Changing an Antibody Fv One Step at a Time Against a Bacterial CULT Domain Protein

The target was a CULT domain-containing protein from bacteria; the CULT fold is best known from cereblon, where it binds thalidomide-type drugs. The binder was an antibody Fv, a heavy variable domain paired with a light one. Every structure, contact and effect on binding described here was computed, and none was measured.

Target sequence: MSSTITTTRTARVDRTPLLLREPRSSGGAGLPDTAPGDETEVKDAAPLVCRRCRTVITGRDQAIVVNDAHLHAFFNPAGVVYEIRCFRQAPGCFIHGRPTTEFTWFNGYSWQFCLCSTCMTHLGWFFSAADFSFYGLIGNRLDAG

Starting binder: VH: DVQLQESGPSLVKPSQTLSLTCSVTGDSITNQAWSWIRKFPGNRLEYMGYVTLNGRAFYNPSLKSRISITRDTSKNQYYLDLNSVTTEDTATYYCANFSQEYWGQGTLVTVSA VL: DIVLTQSPATLSVTPGNSVSLSCRASQSLIMFLHWYQQKSHESPRLLIKYAFQRASGIPSRFRGRGRGTRFRLSINSVETEDFGMYFCQQTYDFPFTFGGGTKLEIK

A model of the two together, with the target as the first chain:
Amino acid sequence: MSSTITTTRTARVDRTPLLLREPRSSGGAGLPDTAPGDETEVKDAAPLVCRRCRTVITGRDQAIVVNDAHLHAFFNPAGVVYEIRCFRQAPGCFIHGRPTTEFTWFNGYSWQFCLCSTCMTHLGWFFSAADFSFYGLIGNRLDAG
Amino acid sequence: DVQLQESGPSLVKPSQTLSLTCSVTGDSITNQAWSWIRKFPGNRLEYMGYVTLNGRAFYNPSLKSRISITRDTSKNQYYLDLNSVTTEDTATYYCANFSQEYWGQGTLVTVSA
Amino acid sequence: DIVLTQSPATLSVTPGNSVSLSCRASQSLIMFLHWYQQKSHESPRLLIKYAFQRASGIPSRFRGRGRGTRFRLSINSVETEDFGMYFCQQTYDFPFTFGGGTKLEIK
Repeated sequence: MSSTITTTRTARVDRTPLLLREPRSSGGAGLPDTAPGDETEVKDAAPLVCRRCRTVITGRDQAIVVNDAHLHAFFNPAGVVYEIRCFRQAPGCFIHGRPTTEFTWFNGYSWQFCLCSTCMTHLGWFFSAADFSFYGLIGNRLDAG
Repeated sequence: DVQLQESGPSLVKPSQTLSLTCSVTGDSITNQAWSWIRKFPGNRLEYMGYVTLNGRAFYNPSLKSRISITRDTSKNQYYLDLNSVTTEDTATYYCANFSQEYWGQGTLVTVSA
Repeated sequence: DIVLTQSPATLSVTPGNSVSLSCRASQSLIMFLHWYQQKSHESPRLLIKYAFQRASGIPSRFRGRGRGTRFRLSINSVETEDFGMYFCQQTYDFPFTFGGGTKLEIK
């Protein structure tokens, strides 16, 4: 159960390349593209799986809104665009590396890499702060289960 | 049709290394992750660890310094080594794929002087 | 480690009757809870994955339900082939722990 808010708040300066507003959902086959108020309360824990190996990563009911949107587009320092979706919990992920704020896309959050727990494909990032954490997962690396 | 078969000794002396082989047929072991699970007398199951598609292994912390899971892709086999065994390691050992839909038949290993 | 508590430890049932087996988790698992059957001298058999999804070839009389910390396996109209041990397992957090089991036996 989750909702997506289309409003994006201005973030503090980070070193990540310019954020795309309202990014195109190009690679998240089978993932819902929802906004707040468009989604009725749904008790659906349908799995989302790693596109490469089909390991269950999370459930659709784990989708959340962070910084007024579920779906975000970001550039990394090398100029690669990632379209990410936000989730509360993703038990199929393995969190790798020490937390760092360097080039964080979410002001106030440290990040670590998230890999598929079975095939080690890079699926996104685990973002953490003192009182909240979430998973930012690359939409085109997940499929409906 | 994936099939798994455990092989190895049925009796191991305390302080020795328990070594088991899982032979996989019907698929390449590089296409999945693979697990070792054991069942103690008294019906207690313990997940020991697994090896990923790229060969990295993850181990139950209770066994961390004693366990090794490896594979040989040319033989389509993966292995369990458990060091410094005691009688508390007496169990039936199973190999299984990561989703645990396919299991070997299990092999009883007794640790006894 | 996440603790799974199964109850009852033993359940006696006459074939044709229905039963429900309980698995309680020490923390929320979302849907990352699975059920296995193990008959004497056999390997475990996956019945239900992710709380409610029947594994391939599992009869519809087996149904899983639950959310969070409380999960149940229902068997409608128990058949003689259903007697044996039943285990729950979580895959929410490594190491993937099992419950202590419920023995289903003929009354």

Binder residues carry the prefix H: or L: for their chain, and residues without a prefix belong to the target. Numbering runs sequentially along each chain, so it may differ from standard antibody schemes.

In the starting model, the heavy chain covered the target's S117–M120 loop and the neighbouring strand residue F94. H:L53 packed against T118 and C119 and paired with T118 backbone to backbone, while the side chain of H:Y50 hydrogen-bonded to the backbone of S117. H:A33, H:T52 and H:F98 also met T118, and H:R56 and H:F58 lay against F94. The light chain covered a second patch: L:I30 on Q62, Q89 and P91, L:M31 on P47, L:F32 on V56 and P91, L:Y50 on V56, and L:Y92 on Q89 and P91. The site thus mixed greasy and polar surface. Each mutant below was compared with the reference, meaning the best design up to that point.

1. The first mutant carried the swap L:S28G in CDR-L1. L:S28 had no steady contact with the target. Under L:S28G, interaction with the target was predicted to be favoured, and the mutant became the reference. Glycine made no steady contact either, though the whole pose shifted a little. The contacts do not explain the gain; the extra backbone freedom that glycine allows is one possible cause.

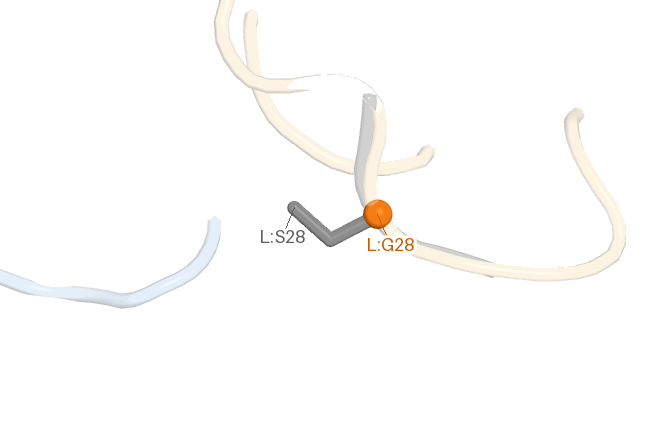
Close-up of L:S28G, with the old side chain in gray, the new one in orange and the old binder laid onto the new pose; no target residue is close enough to be drawn in blue. The close-ups each come from a single predicted structure, whose polar contacts are dashed; the description keeps to bonds found in a majority of the models.

2. The next swap was H:T52S in CDR-H2, where H:T52 packed against T118. H:T52S was best thought of as a predicted downgrade to binding, and the reference stayed in place. Serine only grazed T118 and M120. The pose shifted and L:F52 picked up a contact with V42, which evidently did not compensate. Serine lacks threonine's methyl group, so the likely cause was lost nonpolar contact.

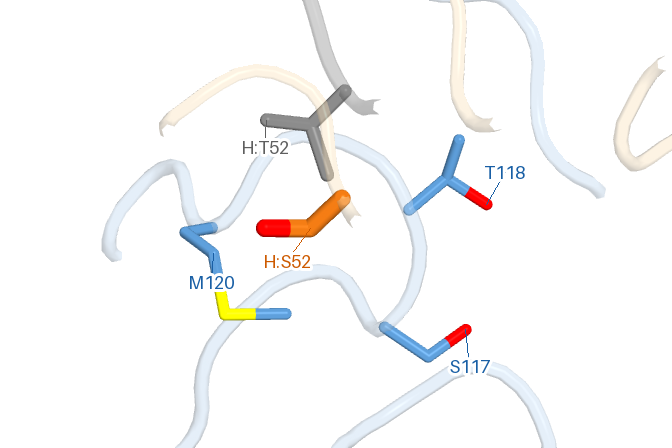
Close-up of H:T52S beside S117, T118 and M120 of the target.

3. In CDR-L1, the swap L:I30F replaced an isoleucine that packed on Q62, Q89 and P91. Affinity was predicted to fall far below that of the reference, which was kept. The model did not settle on a trustworthy placement for this mutant, so no new contacts can be described. Phenylalanine is bulkier than isoleucine, and the space there may not have accommodated it.

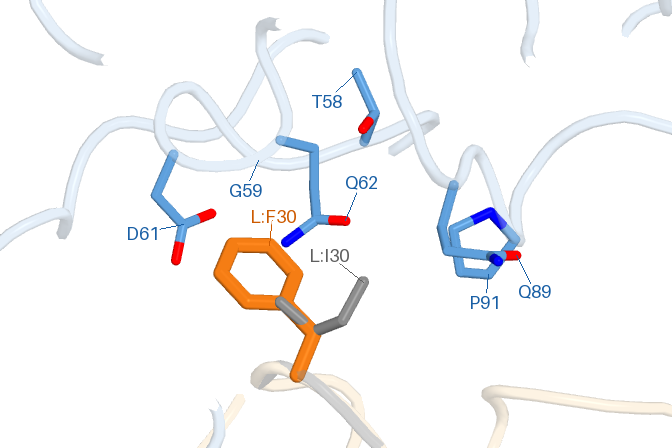
Close-up of L:I30F laid onto the earlier design's pose, near T58, G59, D61, Q62, Q89 and P91.

4. The neighbouring position was tested with L:M31L. L:M31 packed on P47. Set against the reference, the mutant was predicted to be far worse, so it was dropped. Again no reliable pose emerged. Both side chains are nonpolar, so greasiness alone was probably not enough; methionine's longer, more flexible chain may have suited the spot better.

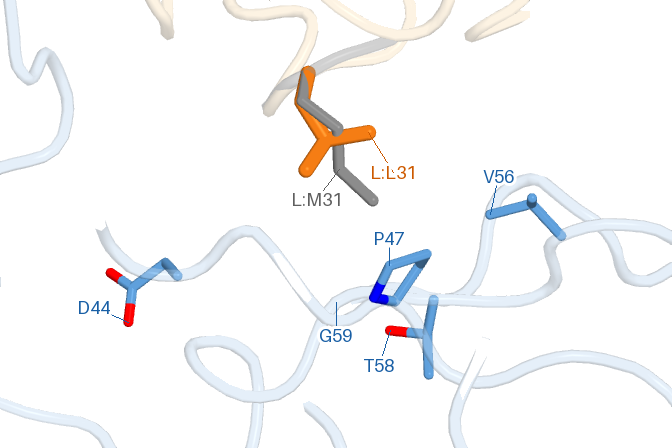
Close-up of L:M31L laid onto the earlier design's pose, near D44, P47, V56, T58 and G59.

5. Attention returned to CDR-H2 with H:L53Y. H:L53 packed on T118 and C119 and shared a backbone-to-backbone hydrogen bond with T118. The computed verdict on this swap was beneficial, and the mutant became the reference. Tyrosine kept those contacts and the backbone pairing, and added C53. In the shifted pose, H:N54 and H:F58 lost their packing on M120, a cost that was apparently outweighed. The larger aromatic side chain probably covered more of the surface.

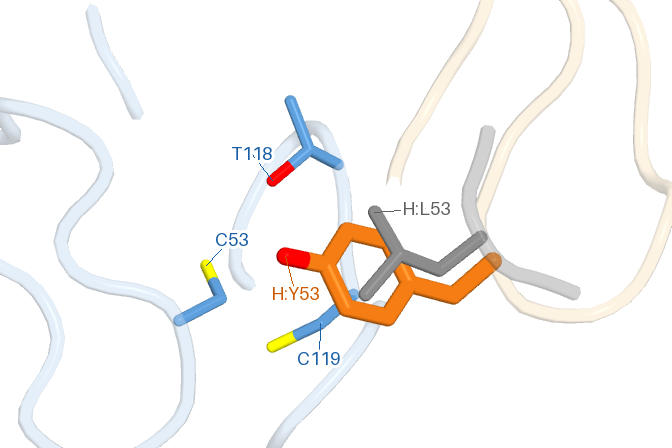
Close-up of H:L53Y beside C53, T118 and C119.

6. Three swaps were then combined: H:Y50R/H:F98T/L:F52S. H:Y50 hydrogen-bonded to the backbone of S117, H:F98 packed on T118, and L:F52 merely brushed D38. Under this mutant, interaction with the target was predicted to be disfavoured, and the reference was retained. Arginine at H:50 made only slight contact with S117 and T118, threonine at H:98 still packed on T118, and serine at L:52 touched nothing steadily. H:R56 gained a hydrogen bond to H96, but H:A33 and H:T52 lost T118, as did the backbone pairing of H:Y53. The loosened hold on T118 fits the decline, but the swaps came together and none can be singled out.

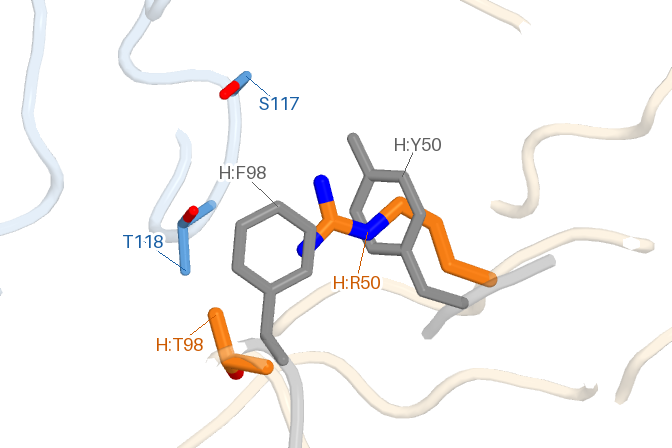
Close-up of H:Y50R and H:F98T beside S117 and T118.

7. The swap H:R56W replaced a CDR-H2 arginine that packed on F94. It was best thought of as a predicted upgrade to binding, and the mutant became the reference. Tryptophan packed on F94, H96 and M120, and in the shifted pose H:N54 regained its contact with M120. A likely reason is that a broad aromatic side chain suits this largely nonpolar and aromatic patch better than a charged, flexible one.

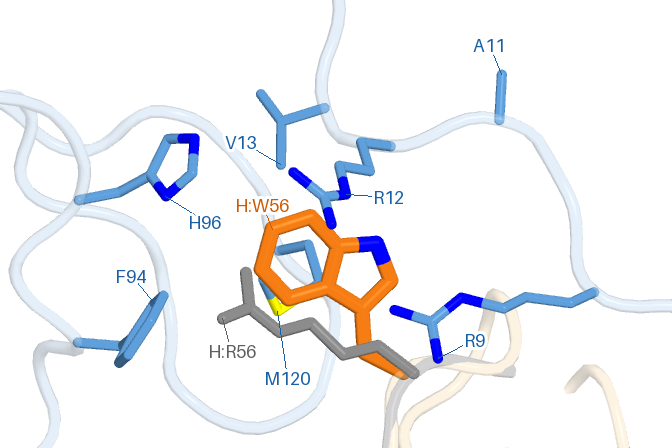
Close-up of H:R56W, with the old binder laid onto the new pose, near R9, A11, R12, V13, F94, H96 and M120.

8. In CDR-L2, L:Y50P altered a tyrosine that packed on V56. Affinity was predicted to drop far below that of the reference, which stayed. No dependable pose was obtained. Proline removes the aromatic ring and also stiffens the backbone, and either change could have done the damage.

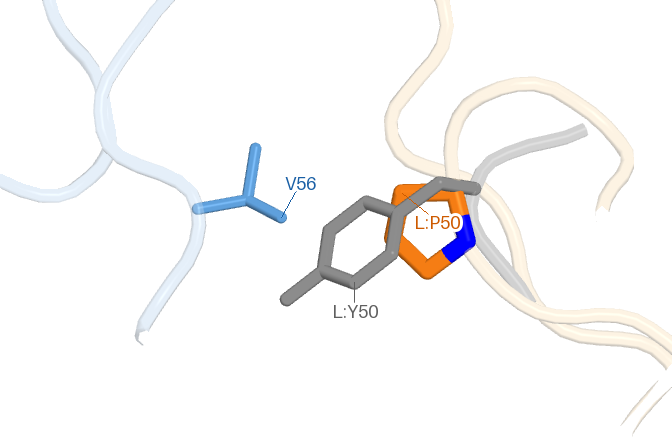
Close-up of L:Y50P laid onto the earlier design's pose, near V56.

9. The heavy chain's own position 50 was tested by itself with H:Y50N. The tyrosine side chain hydrogen-bonded to the backbone of S117. Compared with the reference, this mutant was predicted to be far worse, and it was set aside. The model gave no trustworthy placement. Asparagine can still form hydrogen bonds, so polarity alone was probably not sufficient; it is much smaller than tyrosine and has no ring.

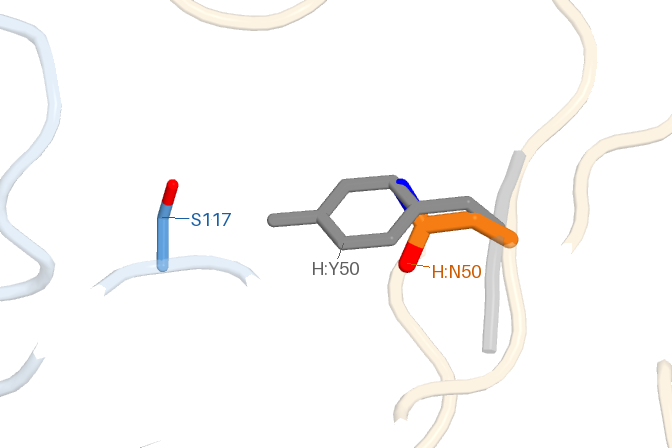
Close-up of H:Y50N laid onto the earlier design's pose, near S117.

10. A second triple mutant carried H:W56D/L:F32W/L:Y50S. H:W56 packed on F94, H96 and M120, L:F32 on V56, T58 and P91, and L:Y50 on V56. The computed verdict was strongly detrimental, and the reference was unchanged. No reliable pose was found, so the contacts cannot apportion the blame. Aspartate and serine both gave up aromatic packing, which may have contributed.

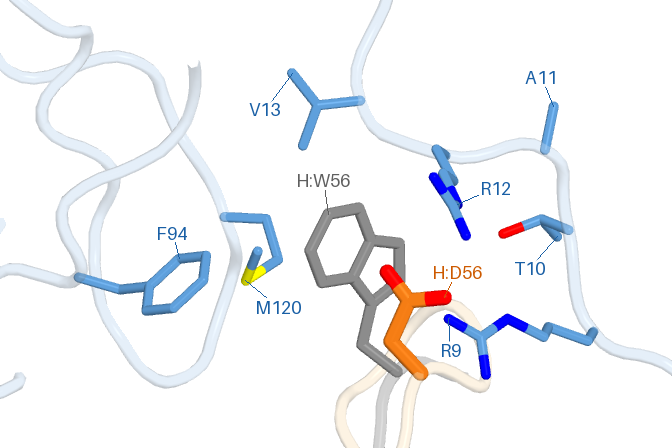
Close-up of H:W56D laid onto the earlier design's pose, near R9, T10, A11, R12, V13, F94 and M120.

11. The swap L:Y92F removed a single hydroxyl group in CDR-L3. L:Y92 hydrogen-bonded to Q89 and packed on P91. Under L:Y92F, interaction with the target was predicted to be essentially unaffected, and the reference was kept. Phenylalanine packed on both Q89 and P91, and L:I30 gained contact with Q89. The added packing probably offset the lost hydrogen bond.

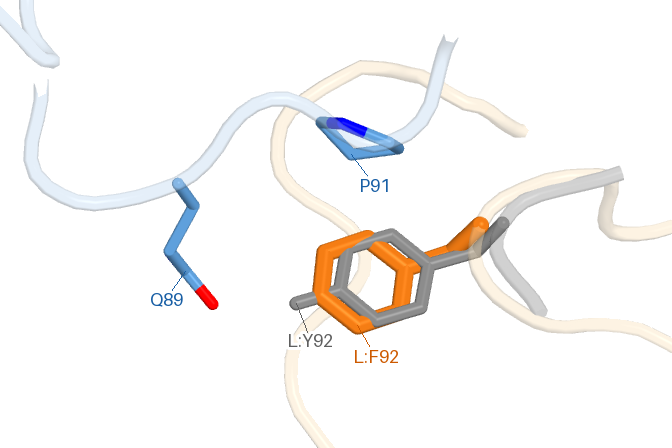
Close-up of L:Y92F beside Q89 and P91.

12. In CDR-H2, H:F58D put an acidic residue where a phenylalanine had packed on F94. It was best thought of as a severe predicted downgrade to binding, and it was not carried forward. Aspartate made no steady contact. The pose shifted: H:T52 moved onto F94, H:Y53 reached M120 and H:F98 met S117, while H:A33 and H:T52 lost T118 and H:Y50 lost its hydrogen bond to S117. A small charged side chain is a poor replacement for an aromatic one against F94, which probably explains much of the loss.

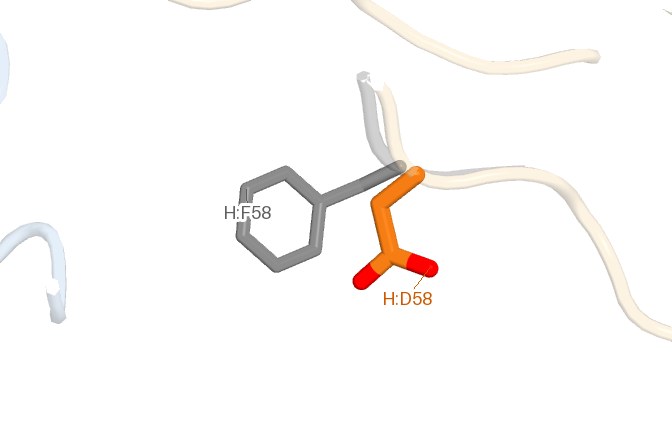
Close-up of H:F58D, with the old binder laid onto the new pose; no target residue is close enough to be drawn.

13. The same position changed again in H:F58S/L:Y50W/L:Y92Q. H:F58 packed on F94, L:Y50 on V56, and L:Y92 on P91 with a hydrogen bond to Q89. Affinity was predicted to fall far below that of the reference, which remained. The binder adopted a different pose. Serine at H:58 touched nothing steadily, tryptophan at L:50 packed on T55 and V56, and glutamine at L:92 kept both the hydrogen bond to Q89 and the packing on P91. The missing contact at H:58 is a plausible contributor, but the swaps were not separated.

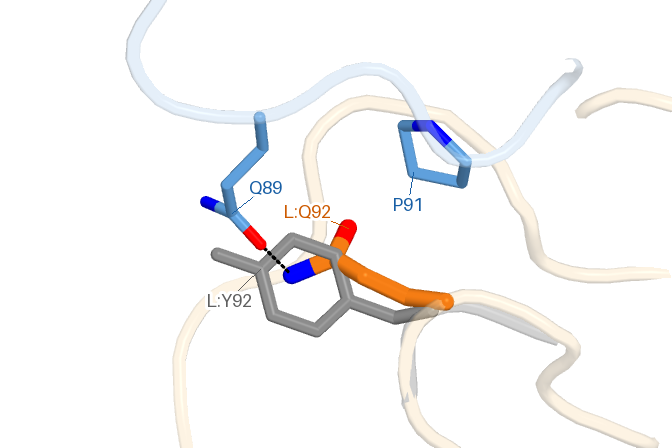
Close-up of L:Y92Q, with the old binder laid onto the new pose, beside Q89 and P91.

14. Another combination was H:F98Y/L:F52G/L:Y92F. H:F98 packed on T118, L:F52 had no steady contact, and L:Y92 packed on P91 and hydrogen-bonded to Q89. Set against the reference, this mutant was predicted to be better, and it became the new reference. Tyrosine at H:98 still packed on T118, glycine at L:52 remained out of contact, and phenylalanine at L:92 packed on Q89 and P91, with L:I30 again meeting Q89. L:Y92F had been neutral by itself, so the gain probably needed at least one of the other swaps. The contacts do not show which.

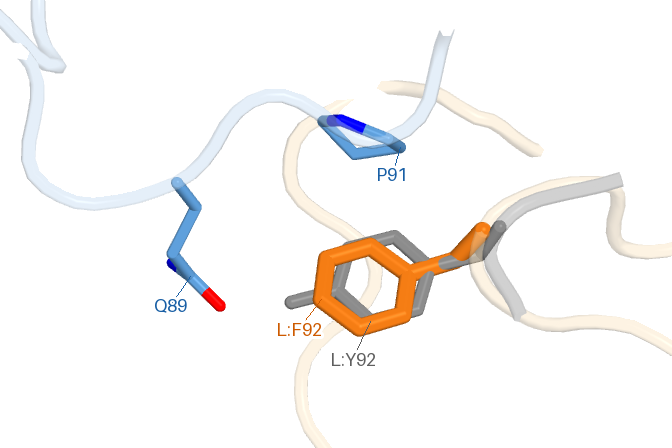
Close-up of L:Y92F, one of the three swaps in this mutant, beside Q89 and P91.

15. In CDR-L1, L:F32I replaced an aromatic residue that packed on V56 and P91. The computed verdict was heavily detrimental, and the reference stood. No trustworthy pose was returned. Isoleucine is greasy but not aromatic, which suggests that the ring itself mattered.

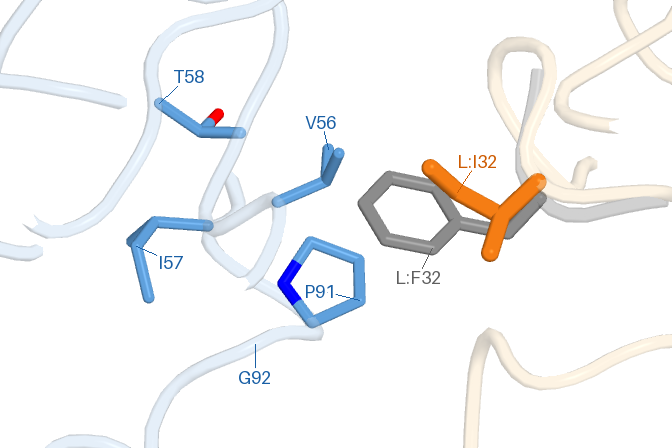
Close-up of L:F32I laid onto the earlier design's pose, near V56, I57, T58, P91 and G92.

16. The same phenylalanine, with the same contacts on V56 and P91, was exchanged in L:F32L. Under this mutant, interaction with the target was predicted to be strongly disfavoured, and the reference was again retained. Leucine kept its packing on P91 but lost V56, and the pose shifted. As with isoleucine, an aliphatic side chain probably could not cover what the flat ring had covered.

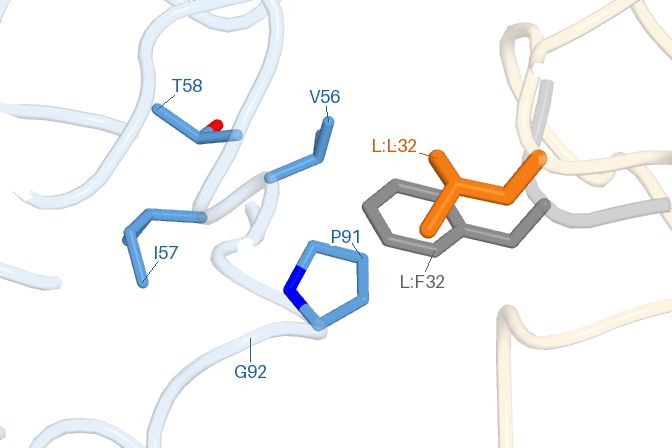
Close-up of L:F32L beside V56, I57, T58, P91 and G92.

The best design overall was therefore the mutant from paragraph 14, predicted to be far better than the starting binder. It combined L:S28G, H:L53Y, H:R56W, H:F98Y, L:F52G and L:Y92F.

Final binder: VH: DVQLQESGPSLVKPSQTLSLTCSVTGDSITNQAWSWIRKFPGNRLEYMGYVTYNGWAFYNPSLKSRISITRDTSKNQYYLDLNSVTTEDTATYYCANYSQEYWGQGTLVTVSA VL: DIVLTQSPATLSVTPGNSVSLSCRASQGLIMFLHWYQQKSHESPRLLIKYAGQRASGIPSRFRGRGRGTRFRLSINSVETEDFGMYFCQQTFDFPFTFGGGTKLEIK

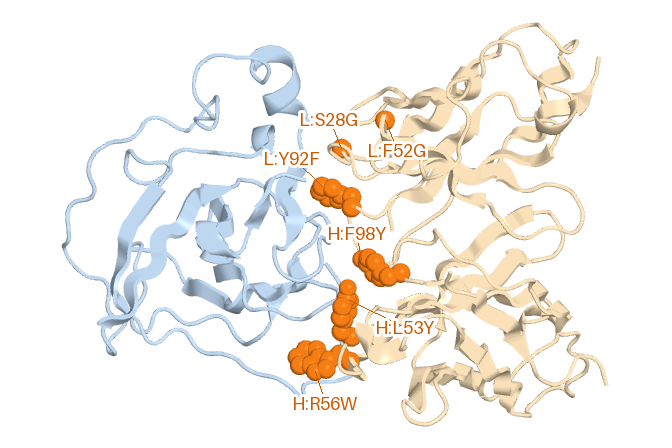
The whole final complex, with the target in pale blue, the binder in pale orange and the side chains that differ from the start as orange spheres.

In the final model, H:W56 touched T7, R9, F94, H96 and M120. Contacts with the target's N-terminal segment also appeared: the backbone of H:A57 hydrogen-bonded to T6, and the side chain of L:D93 to the backbone of M1. L:R67 formed a salt bridge with D61.

What this target wants from a binder

On the heavy chain, the predictions favor broad aromatic side chains in CDR-H2. Tyrosine at H:53 suits the C53, T118 and C119 surface, and tryptophan at H:56 suits F94, H96 and M120. Phenylalanine at H:58 should stay: aspartate was predicted to be far worse there, and serine also appeared in a failing combination. Tyrosine is favored at H:50, where asparagine alone did badly and arginine was part of a weaker trio. Threonine at H:52 is favored over serine. Position H:98 packed on T118 as phenylalanine, threonine or tyrosine; tyrosine belongs to the best design, but its own share is unproven.

On the light chain, the predictions favor keeping L:I30, L:M31, L:F32 and L:Y50. L:F32 should remain aromatic, though tryptophan, tried only in a failing combination, is not a proven substitute. At L:50, proline was predicted to be far worse, while serine and tryptophan were tried only within failing groups. At L:92, tyrosine and phenylalanine look interchangeable; glutamine remains unresolved. Glycine at L:28 was favored without touching the target, a reminder that contacts are not the whole story. Glycine at L:52 came only as part of a favorable group.

What to avoid is trimming the aromatic residues that cover F94 and V56, putting an acidic group against F94, and assuming that one greasy side chain can stand in for another.